Client: My target is a CdiI immunity protein domain-containing protein from Agrobacterium.

Target sequence: MSNTTIIERIKTTWYDFSVGELALTAFIDNYHRDVDAPEGLPYPLIVEAREIAHELQALVWAIKEDCVVDTLPAFRSLTAWIAKVQALRN

Starting nanobody: QVQLQESGGGLVQAGGSLRLSCAASERTLGRYVVGWFRQGPGKEREFAAAINWALGSTYYADSVKGRFTISRDNDKNTVYLQMNSLKPDDTAVYYCAAVSLLNVTGISDPSKYDYWGQGTQVTVSS

The two are predicted to dock like this:
């Protein structure tokens, strides 16, 4: 699977999540799969994405356990990462 | 579980403004999408606006775009709906609703929201 295909899949699932058409758990499952693929993104973005994926999974677990949690730091990291990926095509 | 309480409704002249508040029992709305729905006399509930707290993304029905603004205040655990340039057609009971980010799959669909406030009446006179 090519770098372009992975980037387009990430952008599509991000859009669907951001407009409320995709649940957070489904977004995270897709994100994990895409950033673990053998081909794809520049290595520094892969490393960053794996850290973000772990933060998002911890967030999901905390929400399921009804823990008090601040979601903003993880989503700021994710939004900044998405912007870097969006810039790669151009 | 989250409990929601609306306030700020009332009577206002056409062209006027009101700000509705939706206070939540949970310390953080950051795990939720929060929406405002309205139900006019003899009508079904319809979508007005929503905010994904975590992303800060906002969504509006076409009928309110440019006139209504949804916002959040994390310190007060409250979502606001600023309603400007009000019209008689905006007369309705306004409901605050929430759904977990884990479950949201239709931001404008009232059947997709799990938690609802009791509603606050907004009446716009001509």
């Amino acid at each position: 699977m090519s770098n372009t295909t992975i980037i387009e899949r990430i952008k599509t699932t991000w859009y669907d999540f951001s407009v409320g058409e995709l649940a957070l758990t489904a977004f995270i499952d897709n994100y994990h799969r895409d950033v673990d693929a053998p081909e794809g993104l520049p290595y520094p973005l892969i490393v960053e994405a794996r850290e973000i994926a772990h933060e998002l999974q911890a967030l999901v677990w905390a929400i399921k356990e009804d823990c008090v949690v601040d979601t903003l730091p993880a989503f700021r990291s994710l939004t900044a990462w998405i912007a870097k990926v969006q810039a790669l095509r151009n | 579980q989250v409990q929601l309480q609306e306030s700020g409704g009332g009577l206002v002249q056409a062209g006027g403004s009101l700000r509705l508040s939706c206070a939540a029992s949970e310390r953080t709305l950051g795990r939720y999408v929060v929406g405002w729905f309205r139900q006019g006399p003899g009508k079904e509930r319809e979508f007005a606006a929503a905010i994904n707290w975590a992303l800060g993304s906002t969504y509006y029905a076409d009928s309110v775009k440019g006139r209504f603004t949804i916002s959040r205040d994390n310190d007060k655990n409250t979502v606001y709906l600023q309603m400007n340039s009000l019209k008689p057609d905006d007369t309705a009971v306004y409901y605050c609703a929430a759904v977990s980010l884990l479950n949201v799959t239709g931001i404008s669909d009232p059947s997709k929201y799990d938690y609802w406030g009791q509603g606050t009446q907004v009446t716009v006179s001509s």

Consultant: All structures and effects here are computed predictions, judged at the binding interface, rather than measurements.

Client: Numbering sequentially along each chain, what does the nanobody mutant Thr28→Ser + Ala54→Leu + Leu55→Arg + Asn103→Arg do?

Consultant: Predicted affinity decreases sharply, and no reliable complex emerges. In the parent sequence, Leu55 of CDR2 lies against the target's Trp14, Phe17, Ser18 and Phe75. A charge may suit that aromatic patch poorly, but four mutations share the blame.

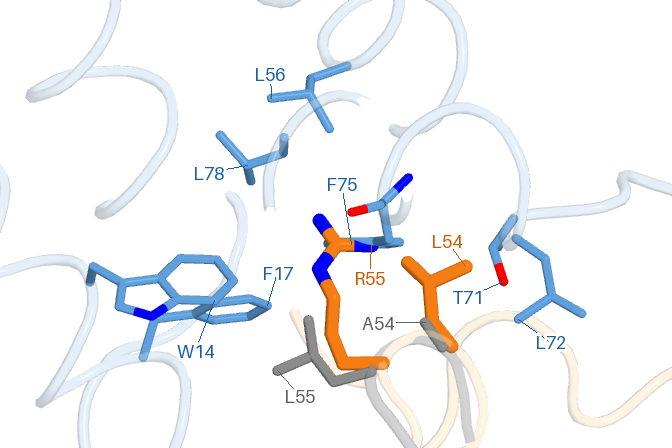
Leu55→Arg and Ala54→Leu overlaid on the parent pose near Trp14, Phe17 and Phe75, with old side chains gray, new ones orange and target residues blue. Dashes in these pictures mark polar contacts in a single prediction; only those that persist from model to model count as bonds in the text.

Client: What about Leu55→Trp alone?

Consultant: The predicted effect is negative, with an uncertain pose. Tryptophan keeps the position hydrophobic, but its rigid rings may not fit leucine's place in this setting.

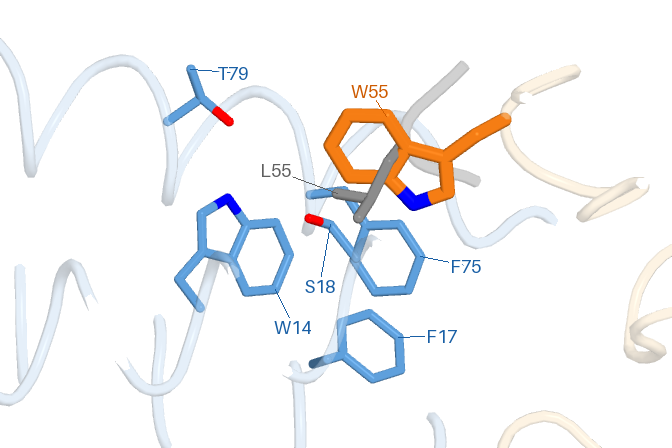
Leu55→Trp with the target's Trp14, Phe17, Ser18 and Phe75.

Client: And Thr28→Leu + Ala54→Asn?

Consultant: Predicted affinity decreases, again without a dependable pose. Thr28 in CDR1 has no stable contact, while Ala54 touches the target's Phe75. A larger, polar residue might be awkward beside that ring, though the mutations cannot be separated.

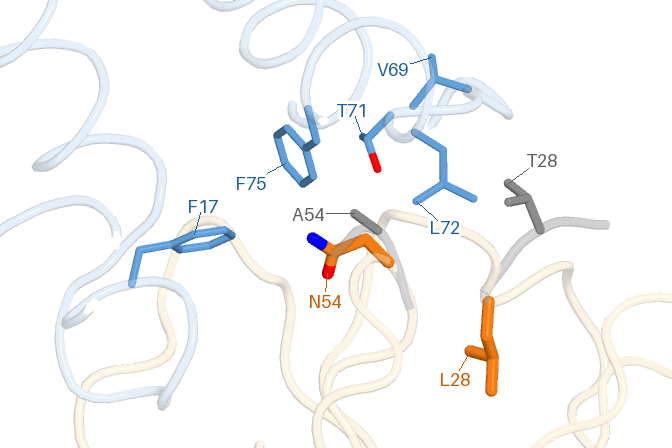
Ala54→Asn and Thr28→Leu, with the target's Val69, Thr71 and Phe75.

Client: How does Arg31→Thr fare?

Consultant: Predicted affinity increases, making this the parent sequence. Threonine retains CDR1's contact with the target's Ile63 but gives up a salt bridge to Asp66 and a hydrogen bond to the Cys67 backbone. Elsewhere, the binder's Ile107 gains a backbone hydrogen bond to Glu21, while Ala54 loses Phe75 and Leu55 loses Phe17. These exchanges do not clearly explain the gain.

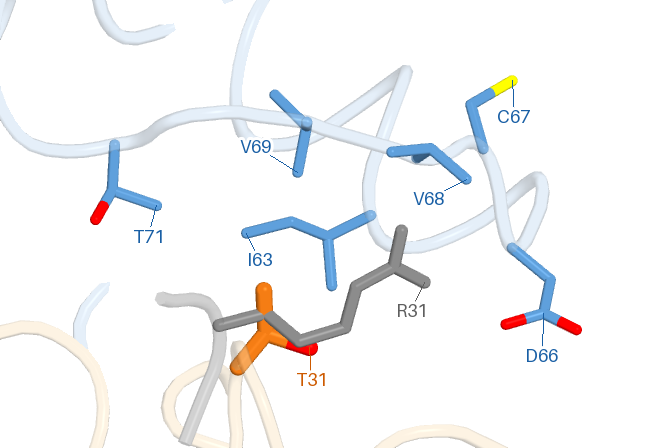
Arg31→Thr beside the target's Ile63, Asp66 and Cys67.

Client: What happens with Leu101→Tyr + Ile107→Pro in CDR3?

Consultant: The predicted effect is strongly positive, and both are carried forward. Tyr101 keeps leucine's contact with the target's Phe17 and its backbone hydrogen bond to Leu24, and also reaches Phe75. Pro107 rests against Gly20 and Glu21, losing isoleucine's backbone hydrogen bonds there. The binder's Asn52 also replaces Tyr59 in bonding to the Ser18 backbone. Better aromatic packing and a stiffer loop could both contribute.

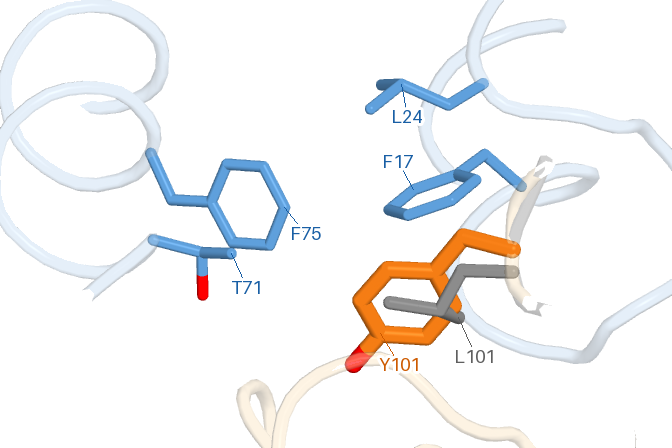
Leu101→Tyr among the target's Phe17, Leu24 and Phe75.

Client: What does Leu55→Trp do in this parent sequence?

Consultant: It brings a large decrease in predicted affinity. Tryptophan holds the target's Trp14 and Phe75 and reaches Thr79, but surrenders Phe17 and Ser18. With these neighbors, that appears a poor trade.

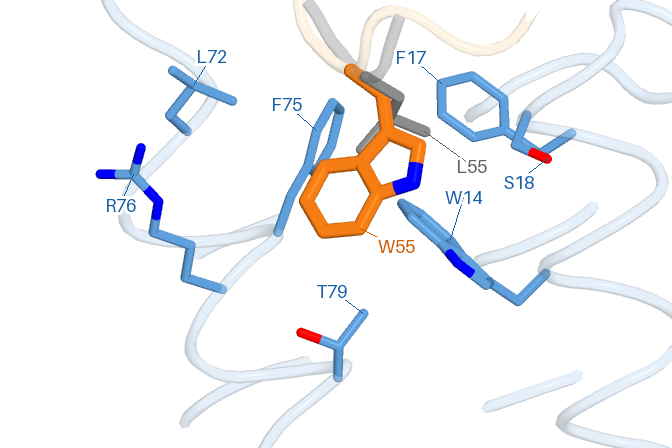
Leu55→Trp with the target's Trp14, Phe17, Ser18, Phe75 and Thr79.

Client: And Thr105→Ile?

Consultant: Predicted affinity drops steeply, and the binder has no trustworthy placement. Thr105 only grazes the target's Gly20 and Glu21, so contacts explain little. Its hydroxyl may help shape CDR3.

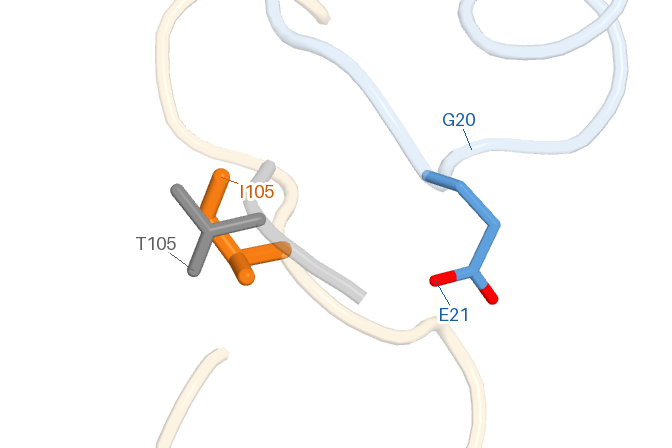
Thr105→Ile near the target's Gly20 and Glu21.

Client: What about Val104→Ala?

Consultant: The predicted effect is positive, so the parent sequence takes Ala104. It preserves valine's contact with the target's Gly20 and the backbone hydrogen bond to Ala23, while neighboring Thr105 gains a backbone bond to Gly20. A smaller side chain probably lets the two backbones settle together.

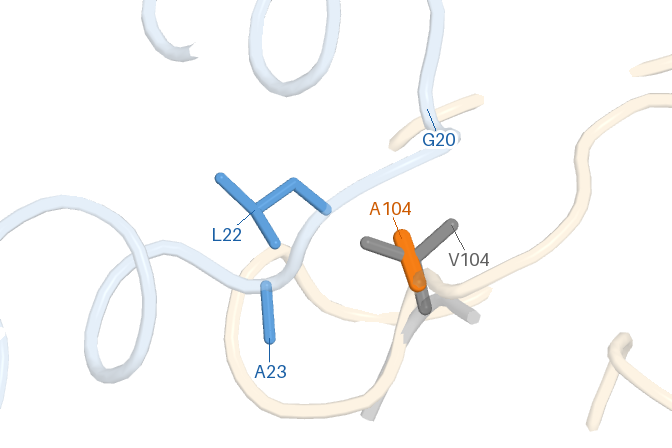
Val104→Ala beside the target's Gly20, Leu22 and Ala23.

Client: How about Arg27→Lys + Asn52→Tyr + Ala104→Gln + Pro107→Arg?

Consultant: Predicted affinity decreases greatly, with no credible pose. All four original residues engage the target: Arg27 forms a salt bridge with Asp66, Asn52 bonds to Ser18, and Ala104 and Pro107 meet the loop around Gly20. Crowding is plausible, but no single cause stands out.

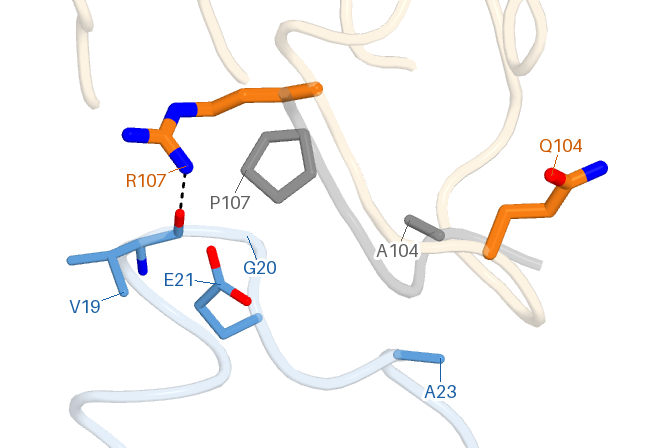
Pro107→Arg and Ala104→Gln near the target's Val19, Gly20, Glu21 and Ala23.

Client: What does Leu102→Pro do?

Consultant: Its predicted effect is strongly negative, and the complex is poorly defined. Leu102 nestles against Val60, Ile63 and Lys64 on a target helix. Proline has less reach and may also distort the backbone where Tyr101 bonds to the target's Leu24.

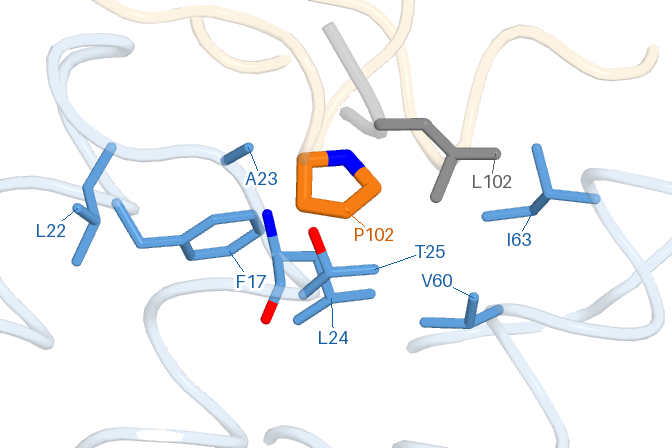
Leu102→Pro overlaid on the parent pose near the target's Leu24, Val60 and Ile63.

Client: And Leu55→Tyr + Thr58→Ile + Leu102→Asn + Asn103→Ser?

Consultant: There is a large loss of predicted affinity, with no reliable docking. Thr58 and Asn103 scarcely meet the target, so altering both leucines, each on a hydrophobic patch, is the likelier cause.

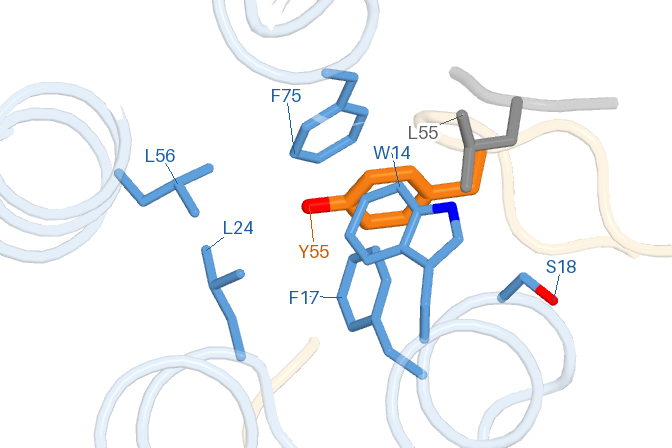
Leu55→Tyr overlaid on the parent pose near the target's Trp14, Phe17 and Phe75.

Client: What about Thr31→Asn + Pro107→Lys?

Consultant: Predicted affinity decreases markedly. Asn31 still touches the target's Ile63, and Lys107 keeps proline's contacts while adding backbone hydrogen bonds and a salt bridge to Glu21. The contacts therefore do not explain the loss. Proline's rigidity or threonine's methyl group may matter more than added polar bonds.

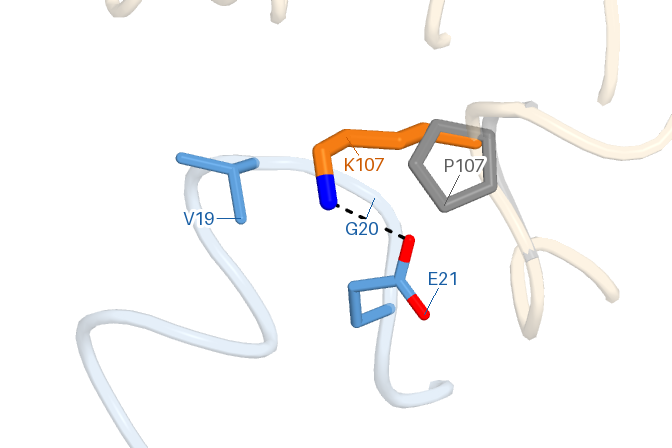
Pro107→Lys with the target's Val19, Gly20 and Glu21.

Client: How does Ala54→Ile + Thr58→Asp + Tyr101→Leu + Leu102→Asn fare?

Consultant: The predicted effect is heavily negative. Ile54 adds contact with the target's Thr71, but Leu101 no longer reaches Phe75. Asn102 hydrogen-bonds to Thr25 and the Val60 backbone, yet loses Lys64 and puts an amide against hydrophobic side chains. The binder's Asn52 and Ser57 also release Ser18. Any of these losses could contribute.

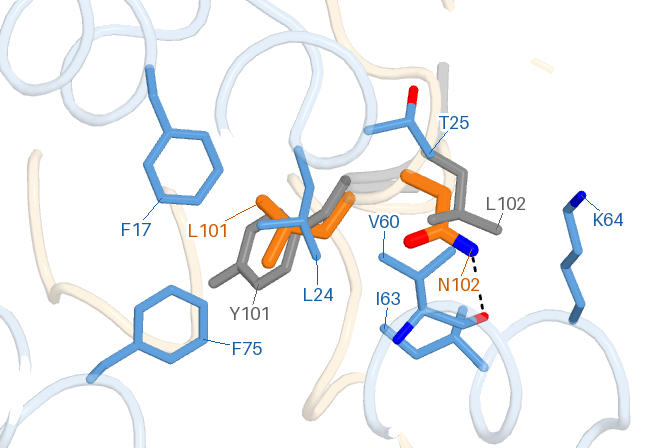
Leu102→Asn and Tyr101→Leu with the target's Phe17, Thr25, Val60, Ile63 and Phe75.

Client: And Trp53→Phe + Ala54→Ser + Leu55→Trp + Asn103→Arg?

Consultant: Predicted affinity increases, and all four join the parent sequence. Ser54 exchanges alanine's contact with the target's Phe75 for a hydrogen bond to Thr71. Trp55 leaves Phe17 and Ser18 but spans Trp14, Leu72, Phe75 and Thr79. Positions 53 and 103 make little or no contact, before or after. Since tryptophan alone was unfavorable twice, its neighbors may help seat it here, though no mutation can be credited individually.

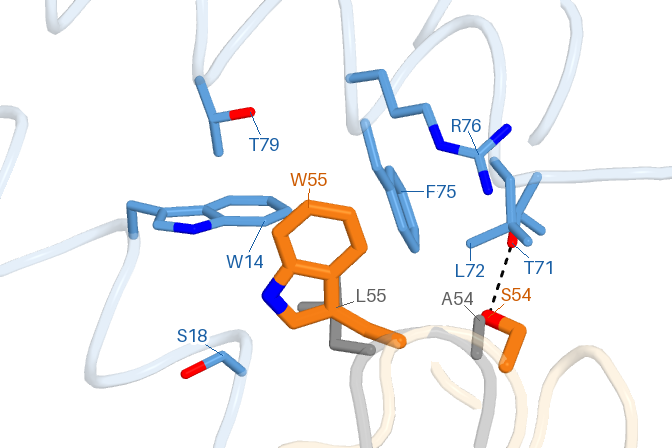
Leu55→Trp and Ala54→Ser with the target's Trp14, Thr71, Leu72, Phe75 and Thr79.

Client: What happens with Ser57→Thr?

Consultant: Predicted affinity falls sharply, and the pose becomes doubtful. Ser57 in CDR2 sits against the target's Ser18, where there may be no room for another methyl group.

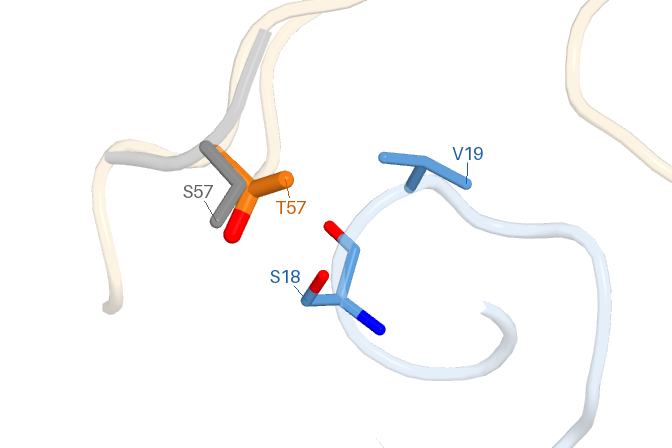
Ser57→Thr overlaid on the parent pose beside the target's Ser18 and Val19.

Client: And Tyr101→His?

Consultant: That has a large negative predicted effect and yields no convincing complex. Histidine is aromatic too, but smaller and more polar, so it probably bridges the target's Phe17 and Phe75 less well.

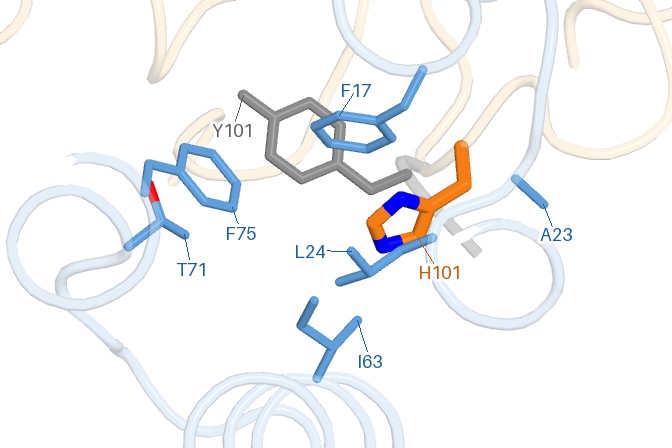
Tyr101→His overlaid on the parent pose near the target's Phe17, Leu24 and Phe75.

Client: What about Asn52→Lys + Ser57→Lys + Thr58→Val + Gly106→Ala?

Consultant: Predicted affinity decreases substantially. Lys52 bonds to the target's Phe17 backbone instead of Ser18, Lys57 only brushes Ser18, and Ala106 keeps glycine's backbone bond to Gly20. The binder's Ser54 loses Thr71, and Trp55 shifts from Thr79 toward Phe17 and Ser18. The long lysines may displace CDR2, although neither is tested alone.

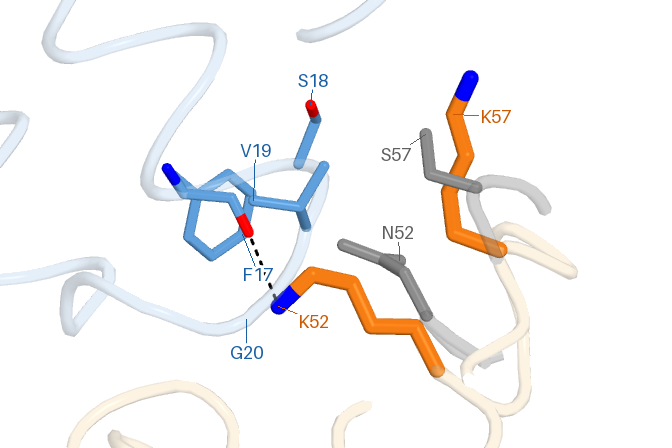
Asn52→Lys and Ser57→Lys near the target's Phe17, Ser18 and Val19.

Client: What does Ser54→Pro do?

Consultant: The predicted effect is strongly negative. Proline touches the target's Leu72 and Phe75 but forfeits the hydrogen bond to Thr71. The binder's Trp55 also loses Thr79, Ser57 loses Ser18 and Ala104 loses Gly20, suggesting a shift beyond the mutated site.

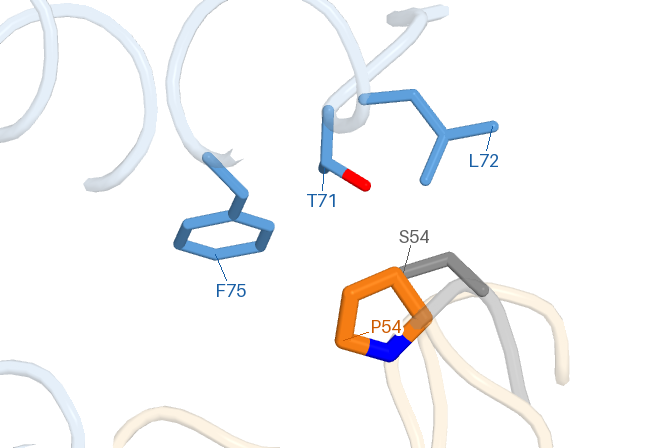
Ser54→Pro beside the target's Thr71, Leu72 and Phe75.

Client: Which design comes out best overall?

Consultant: The one carrying Arg31→Thr + Trp53→Phe + Ala54→Ser + Leu55→Trp + Leu101→Tyr + Asn103→Arg + Val104→Ala + Ile107→Pro. Its predicted affinity is far above the starting nanobody's, and its modelled interface is confident.

Final sequence: QVQLQESGGGLVQAGGSLRLSCAASERTLGTYVVGWFRQGPGKEREFAAAINFSWGSTYYADSVKGRFTISRDNDKNTVYLQMNSLKPDDTAVYYCAAVSYLRATGPSDPSKYDYWGQGTQVTVSS

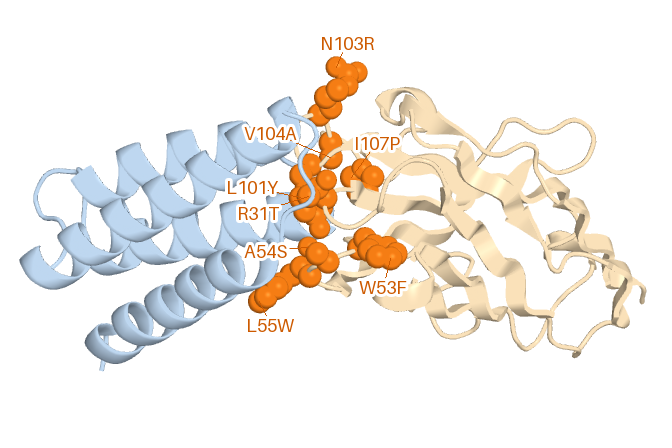
The final complex, with the target pale blue, the binder pale orange and side chains that differ from the start as orange spheres.

Client: So what does this target want from a binder?

Consultant: The predictions favor hydrophobic cover on its helices: binder Tyr101 across Phe17 and Phe75, Leu102 against Val60 and Ile63, and leucine or tryptophan at 55 beside Trp14. Tryptophan is favored only with its accompanying mutations, including Ser54, which bonds to Thr71.

Along the target's Gly20 to Leu24 stretch, they favor backbone hydrogen bonds from CDR3, with small Ala104, Thr105, Gly106 and rigid Pro107. Compact, polar Asn52 and Ser57 suit the target's Ser18, and the binder's Thr31 is preferred to arginine beside Ile63.

They disfavor proline at binder positions 54 and 102, histidine at 101, isoleucine at 105 and extra bulk at 57. Added salt bridges or hydrogen bonds do not by themselves ensure higher predicted affinity.